Designing an antibody Fv against YciH

The target is the stress response translation initiation inhibitor YciH from Gammaproteobacteria: MVRLHRETKGRGGKAVTLIRGLPLQGDELKSLAKALKQKCGVGGAVKDDAVEIQGDQRELLKAELEKRGFTVKIAGG

The starting Fv has sequentially numbered heavy (H:) and light (L:) chains, and residues without a prefix belong to the target: VH: EVQLVQSGAEVKKPGASVKVSCKASGYIFKKAYIYWVRQAPGQGLEWIGEILPSLGKTNFNEKFKSRATLTVDTSTSTAYLELSSLRSEDTAVYYCARSSYFDYWGQGTLVTVSS VL: DIQMTQSPSSLSASVGDRVTITCKASQNDGIYVAWFQQKPGKAPKGLIYSTSKLQSGVPSRFSGSGSGTDFTLTISSLQPEDFATYYCQQLSANTYTFGQGTKVEIK

Predicted complex (target, then binder):
């Protein structure tokens, strides 16, 4: 289960989207993160076992991850 | 019960444009990309582009980017592919598909480009 | 762009045979592959998504596997209705490409 979470705390009110639960690590995770950043047209990072994408990208990321066959849930609202 | 129903066959002259429609039913239209593919006679499948209806966000095969336009009408759950400056090599069957799990395809629309 | 090289281009097999079709990607960029079946005059039909996940309603004799750049569709016991052309497609990055197709003929 992949979960998408919007977060603003400690960021001057600017949103990020966190992607958790990806069954990937290492170079595969980095490659997916690069593709998602390019699709969204924004920056981001891989932190531990999560991918961080600038902005509230939950809708776009859900569609993109589902295209790849992941089961995706948007956490919070 | 998911269906993608495409508009009928078209015959066009070189230099013209064509607009193919793809009406979706049986699922939440806004939540999944609509994906466009073509197949020239006797040839394989060629990806044209995609659109996410909720955001209007498009992505194209570079080969088609200057000539293809993808739009949606969410009130009718209909996606459109418009291809301009047609050439004889654009003769093909054009398909729409839902890209979530790639489980549903339209029936295809034959576009014939001839003088 | 990621090129998908599919092999063989065609094959002949008997009912009951195990059939293997492969796709090789030109680069490893987080590749996920879908597989499609197409019969003459018909739209493609999805068989496998996310490299190895079977589409609903597809017989369990179809399976997909692979990672990195090498991906395989297997039909464990070929049936007469499996006569068709099969395509792989990469589902990564912003550019999507199909393999050239594999025509499966029943002997």
């Amino acid at each position: 289960m992949v979960r998408l979470h919007r977060e603003t705390k400690g960021r001057g009110g600017k949103a990020v989207t966190l992607i958790r639960g990806l069954p990937l690590q290492g170079d595969e995770l980095k490659s997916l993160a690069k593709a998602l950043k390019q699709k969204c047209g924004v920056g981001g990072a891989v932190k531990d076992d999560a991918v961080e994408i600038q902005g509230d990208q939950r809708e776009l990321l859900k569609a993109e991850l589902e295209k790849r066959g992941f089961t995706v849930k948007i956490a919070g609202g | 019960e998911v269906q993608l129903v495409q508009s009928g066959a078209e015959v066009k002259k070189p230099g013209a444009s064509v607009k193919v429609s793809c009406k979706a039913s049986g699922y939440i239209f806004k939540k999944a990309y609509i994906y466009w593919v073509r197949q020239a006679p006797g040839q394989g499948l060629e990806w044209i582009g995609e659109i996410l209806p909720s955001l209007g966000k498009t992505n194209f095969n570079e080969k088609f980017k200057s000539r293809a336009t993808l739009t949606v009408d969410t009130s009718t759950s209909t996606a459109y592919l418009e291809l301009s400056s047609l050439r004889s090599e654009d003769t093909a069957v054009y398909y729409c598909a839902r890209s979530s799990y790639f489980d549903y395809w339209g029936q295809g629309t034959l576009v014939t480009v001839s003088s | 762009d990621i090129q998908m090289t599919q092999s063989p281009s065609s094959l002949s097999a008997s009912v009951g045979d195990r059939v293997t079709i492969t796709c090789k990607a030109s680069q490893n960029d987080g590749i996920y592959v879908a597989w499609f079946q197409q019969k003459p005059g018909k739209a493609p039909k999805g068989l496998i998504y996310s490299t190895s996940k079977l589409q609903s309603g597809v017989p369990s004799r179809f399976s997909g596997s692979g990672s990195g750049t090498d991906f395989t569709l297997t039909i464990s016991s070929l049936q007469p209705e499996d006569f068709a052309t099969y395509y792989c497609q990469q589902l990564s990055a912003n550019t999507y490409t199909f393999g050239q197709g594999t025509k499966v003929e029943i002997k």

All structures and binding effects here are computed predictions, with no experimental test behind them.

Round 1 changes S to A at position H:99, where the serine only grazes target K67. The variant is superior by the score and becomes the incumbent. Alanine packs against K67, and H:Y101 gains a hydrogen bond to the F70 backbone. A small nonpolar group probably suits the hydrocarbon stem of the lysine.

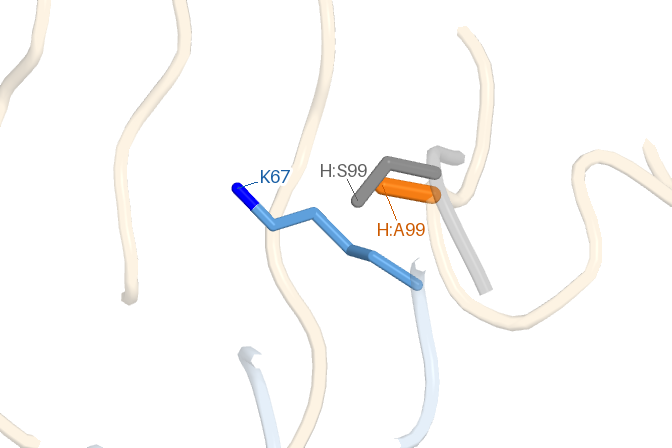
S to A at H:99 beside target K67, with the old side chain gray, the new one orange and the target blue. Dashes in these pictures mark polar contacts in a single prediction; the text goes by what most predictions agree on, which may be fewer bonds.

Round 2 combines L to F at H:55, K to S at H:57, S to N at H:100 and Y to K at L:96. The first two originals pack against L60, H:S100 brushes E66, and L:Y96 hydrogen-bonds to K39 and K67. By the score, the result is far inferior. No reliable pose emerges, though placing a lysine beside two target lysines plausibly causes repulsion.

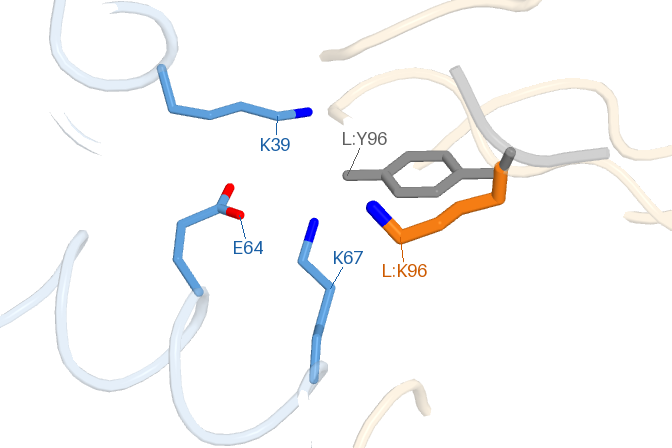
Y to K at L:96, overlaid on the incumbent's pose, with K39, E64 and K67.

Round 3 makes S to P at H:100, F to R at H:102, Y to Q at L:32 and Y to P at L:49. The heavy-chain originals skim E66 and K67, respectively, while the tyrosines rest on R68 and G69. This variant is inferior by the score. Both tyrosine replacements barely reach their partners, H:R102 has no stable contact, and H:Y101 loses G69 and F70. Removing broad aromatic surfaces may loosen this edge.

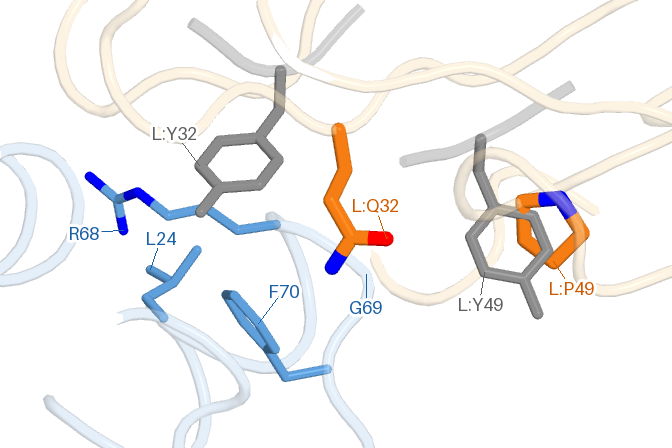
Y to Q at L:32 and Y to P at L:49, with L24, R68, G69 and F70.

Round 4 changes only Y to W at position L:49, a framework residue lying against G69. The score rates it inferior. Tryptophan still covers G69, but H:Y101 loses its G69 and F70 contacts and L:Y32 leaves R68, suggesting that the larger ring disturbs its neighbors.

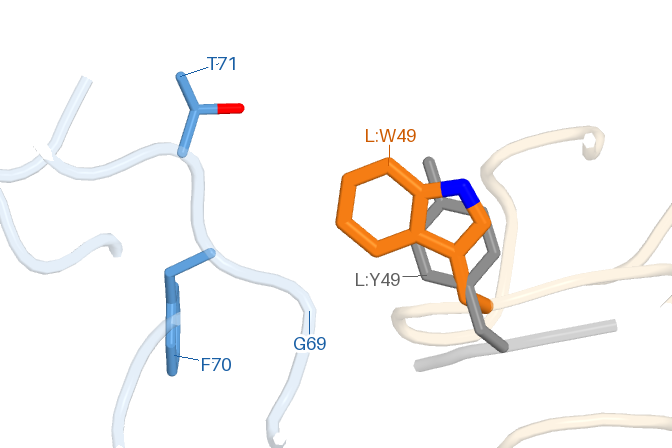
Y to W at L:49, with G69, F70 and T71.

Round 5 tries L to F at H:52, S to K at H:54 and Y to D at L:96. The leucine packs on L60 and A63, the serine hydrogen-bonds to E59, and the tyrosine bonds to K39 and K67. The combination is inferior by the score. H:F52 adds E59 packing and H:K54 forms a salt bridge with E59, but L:D96 hardly reaches K67. Losing the tyrosine's bonds without replacement may outweigh the gains.

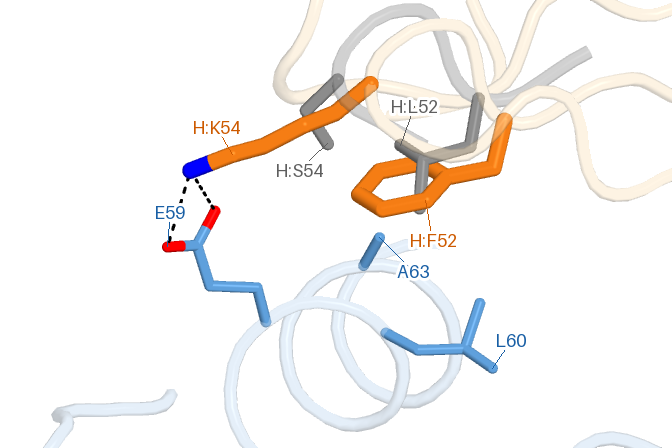
L to F at H:52 and S to K at H:54, with E59, L60 and A63.

Round 6 tests S to F at position H:54, the hydrogen-bond partner of E59. By the score it is inferior. The ring packs on E59 but cannot bond to its carboxylate, probably a poor trade, and L:Y32 again loses R68.

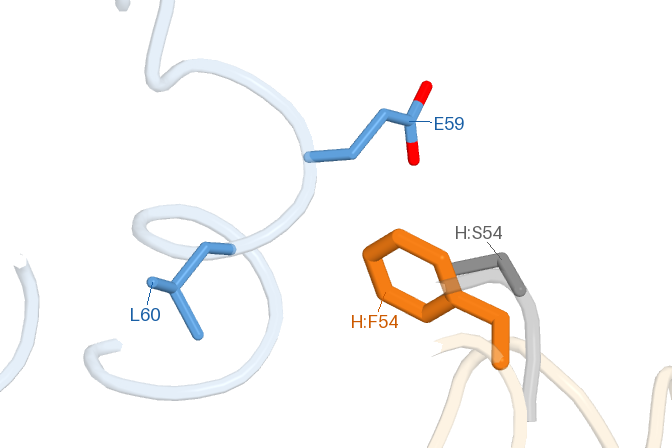
S to F at H:54, with E59 and L60.

Round 7 brings Y to L at H:33, L to F at H:52, Y to I at H:101 and Y to D at L:96. H:Y33 packs on A63, E64 and K67 and hydrogen-bonds to E64. H:L52 touches L60 and A63, H:Y101 holds G69 and F70, and L:Y96 bonds to K39 and K67. The variant is superior by the score, and all four mutations carry forward. H:L33 keeps the packing without the bond, H:F52 adds E59, and H:I101 makes only light contact. This time L:D96 forms salt bridges with both lysines, while H:N59 gains a hydrogen bond to the K39 backbone. Since two of these mutations also appear in round 5, their value probably depends on their surroundings.

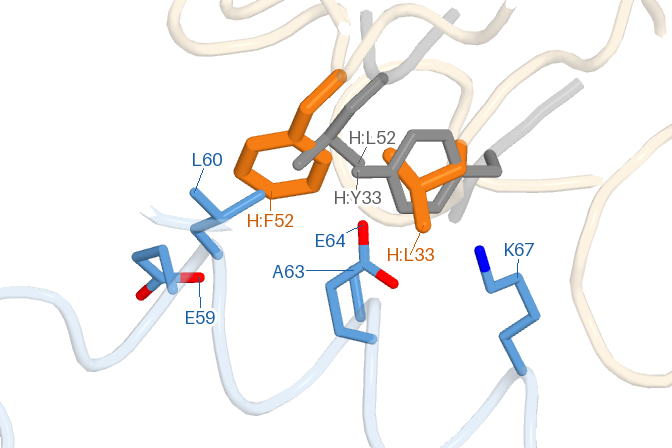
Y to L at H:33 and L to F at H:52, with E59, L60, A63, E64 and K67.

Round 8 applies E to D at H:50, F to Y at H:52, S to G at H:100 and K to L at L:53. H:E50 forms salt bridges with K39 and K67, H:F52 covers E59, L60 and A63, and the other two graze K67 and G69, respectively. The score finds this far inferior. The bridges and ring packing survive, but H:A99 and H:F102 stop packing on K67, and H:N59 loses its bond. Glycine may loosen CDR-H3, although the contacts single out no cause.

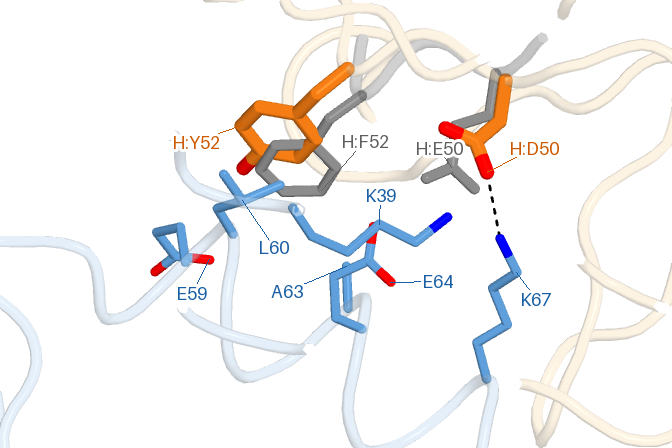
F to Y at H:52 and E to D at H:50, with K39, E59, L60, A63, E64 and K67.

Round 9 makes L to F at H:33, F to W at H:52, K to M at H:57 and D to V at L:96. The first two originals cover the helix from E59 to K67, H:K57 bonds to the K39 backbone and packs on C40 and L60, and L:D96 pairs with both lysines. The outcome is far inferior by the score. The larger rings still pack, but methionine keeps only L60, valine has no stable contact, and H:N59 releases K39. Stripping polar partners from K39 is the likely cost.

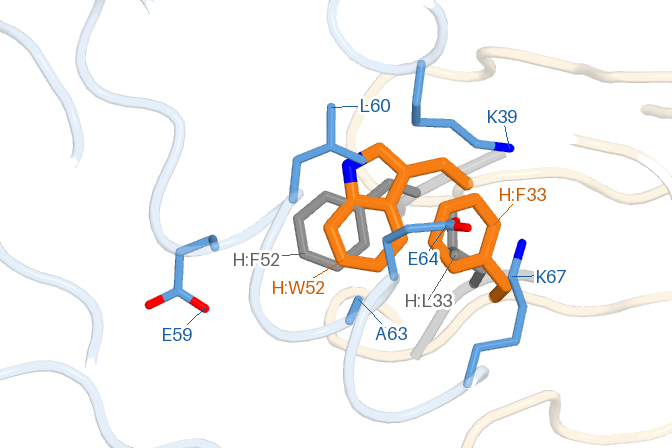
L to F at H:33 and F to W at H:52, with K39, E59, L60, A63, E64 and K67.

Round 10 joins K to M at H:57, N to E at H:59 and A to W at H:99. The first two originals bond to the K39 backbone, and the alanine sits against K67. By the score, this is far inferior. The model yields no trustworthy pose; lost backbone bonds and crowding by tryptophan are both possible causes.

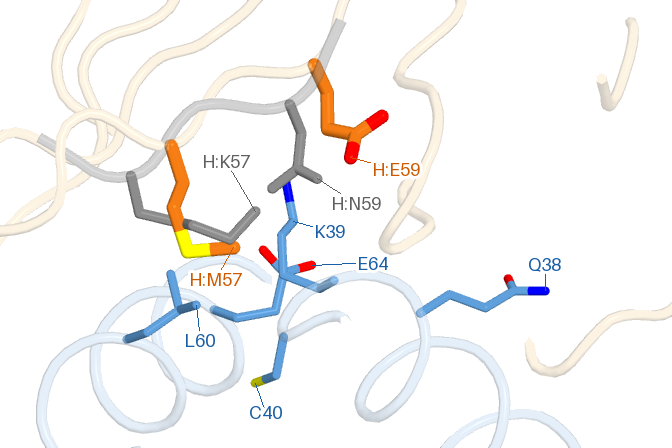
K to M at H:57 and N to E at H:59, with Q38, K39, C40, L60 and E64.

Round 11 introduces S to K at H:54, I to F at L:31 and A to S at L:93. The first two originals have no stable target contact in the incumbent, and the alanine skims A35, Q38 and K39. Superior by the score, this variant becomes the incumbent. H:K54 packs on E59 and forms a salt bridge with it, while L:F31 brushes E28 and L:S93 keeps the same light contacts. The charge pair is the likeliest contributor, though it is not tested alone.

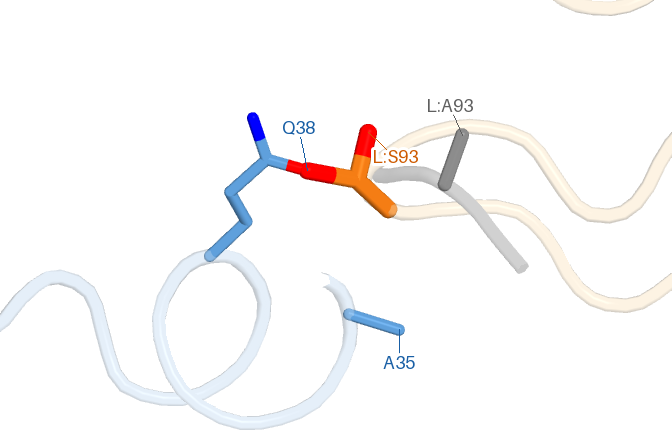
A to S at L:93, with A35 and Q38.

Round 12 makes K to D at H:57, N to D at H:59, Y to M at L:32 and L to D at L:91. The heavy-chain pair bonds to the K39 backbone, L:Y32 now packs on L24 and F70, and L:L91 rests on R68. The variant is far inferior by the score. No dependable pose results. Aspartates cannot donate side-chain hydrogen bonds to a backbone carbonyl, which may contribute.

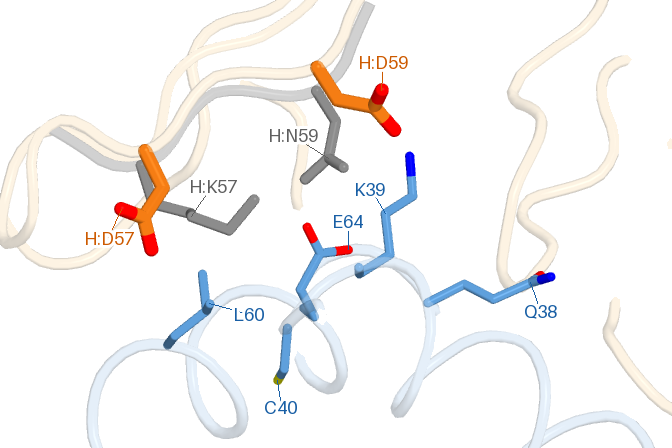
K to D at H:57 and N to D at H:59, overlaid on the incumbent's pose, with Q38, K39, C40, L60 and E64.

Round 13 combines L to M at H:33, S to T at L:50, L to F at L:91 and N to H at L:94. The leucines pack on A63, E64 and K67 and on R68, respectively; L:S50 grazes R68, and L:N94 grazes Q38 and K39. The score judges it far inferior. L:T50 bonds to the R68 backbone, but H:M33 retains only A63, L:F91 makes slight contact, and H:N59 loses its bond. Thinner packing around K67 and R68 may be responsible.

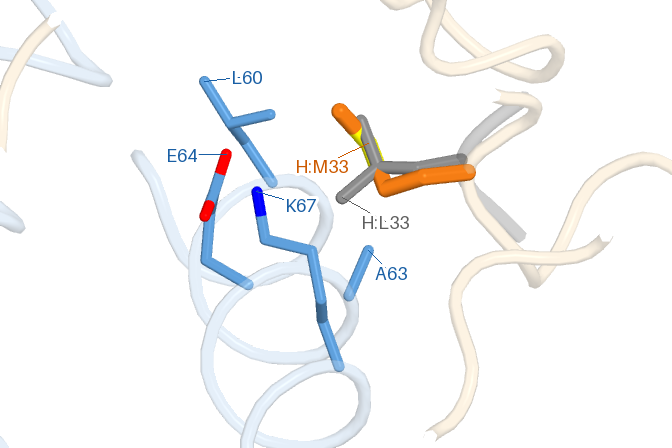
L to M at H:33, with L60, A63, E64 and K67.

Round 14 tries E to P at H:50, I to S at H:101, Y to R at L:49 and S to T at L:92. The glutamate bridges K39 and K67, the isoleucine brushes E66 and G69, the tyrosine packs on G69, and the serine skims A35. This is far inferior by the score. L:R49 keeps G69, but proline removes both salt bridges, probably the main loss, and the H:N59 bond also disappears.

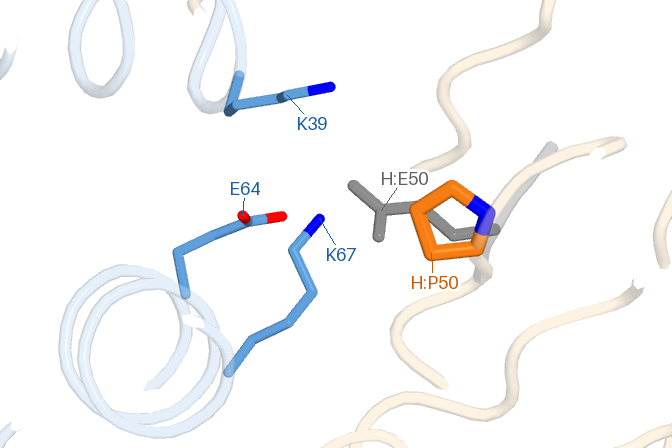
E to P at H:50, with K39, E64 and K67.

Round 15 makes L to Y at H:33, D to V at L:29, F to I at L:31 and Y to F at L:32. H:L33 packs on A63, E64 and K67, the next two graze S31 and E28, and L:Y32 covers L24 and F70. By the score, the variant is inferior. H:Y33 regains its E64 bond and L:F32 packs more widely, but L:D96 and H:N59 lose their bonds to K39. The bulkier tyrosine may displace these partners.

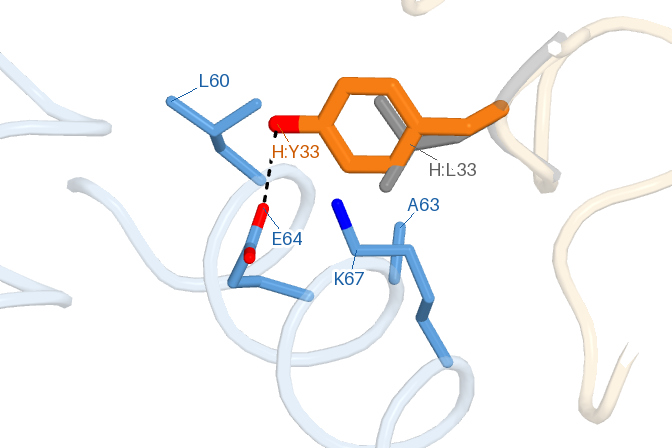
L to Y at H:33, with L60, A63, E64 and K67.

Round 16 changes F to V at position H:52, where the ring spans E59, L60 and A63. The mutation is inferior by the score. Valine reaches only A63, and although H:L55 picks up E59 and L60, the short side chain apparently leaves this patch underfilled.

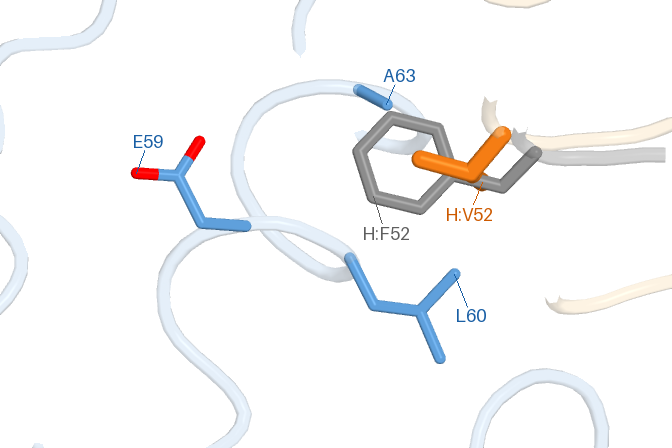
F to V at H:52, with E59, L60 and A63.

Round 17 combines E to R at H:50, Y to W at L:32, S to Q at L:50 and S to T at L:93. The glutamate pairs with both lysines but lies near the like-charged E64, the tyrosine covers L24 and F70, and the serines lightly touch R68 and the A35 to K39 stretch. The score rates the variant inferior. H:R50 bridges to E64 and bonds to the K39 backbone, and L:Q50 bonds to the R68 and G69 backbones. These gains seem not to repay the lost lysine bridges and H:N59 bond.

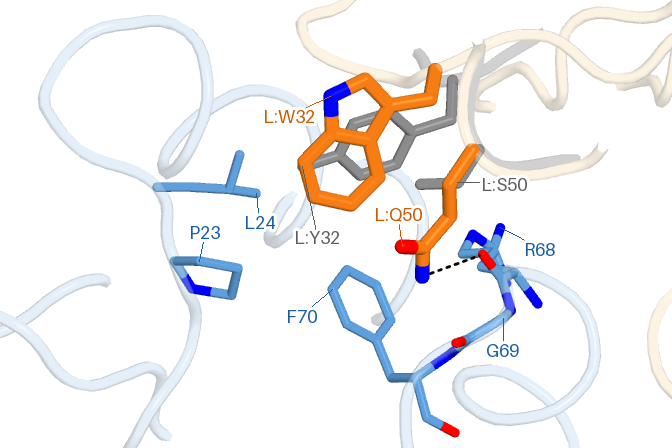
Y to W at L:32 and S to Q at L:50, with P23, L24, R68, G69 and F70.

The best design is the round 11 incumbent, which keeps the mutations of rounds 1, 7 and 11 and is far superior to the start by the score: VH: EVQLVQSGAEVKKPGASVKVSCKASGYIFKKALIYWVRQAPGQGLEWIGEIFPKLGKTNFNEKFKSRATLTVDTSTSTAYLELSSLRSEDTAVYYCARASIFDYWGQGTLVTVSS VL: DIQMTQSPSSLSASVGDRVTITCKASQNDGFYVAWFQQKPGKAPKGLIYSTSKLQSGVPSRFSGSGSGTDFTLTISSLQPEDFATYYCQQLSSNTDTFGQGTKVEIK

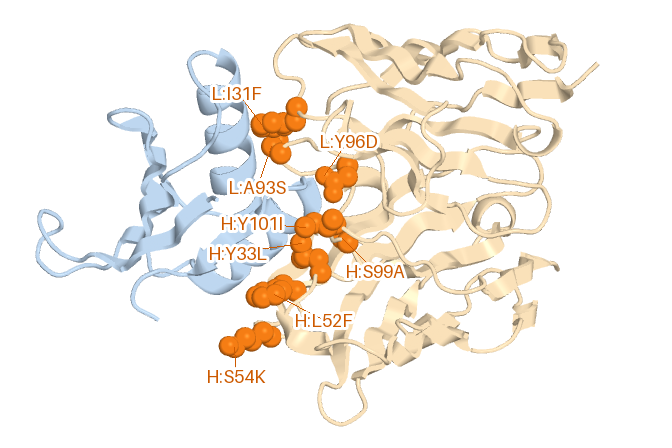
The final complex, with the target pale blue, the binder pale orange and side chains that differ from the start as orange spheres.

The predictions favor a binder that surrounds target K39 and K67, with acidic side chains at H:50 and L:96 and hydrogen-bond donors, H:K57 and H:N59, for the K39 backbone. Along the helix from E59 to K67, they favor leucine at H:33, phenylalanine at H:52, a small alanine at H:99 and a lysine at H:54 to pair with E59. At the edge, L:Y32 covers L24 and F70, L:Y49 covers G69, and L:L91 packs on R68.

The changes to avoid are those that strip polar partners from the two lysines, put positive charge beside them, shrink H:52 to valine, or place phenylalanine at H:54 or tryptophan at L:49. Most other preferences come from grouped mutations, so they are less certain for any single position.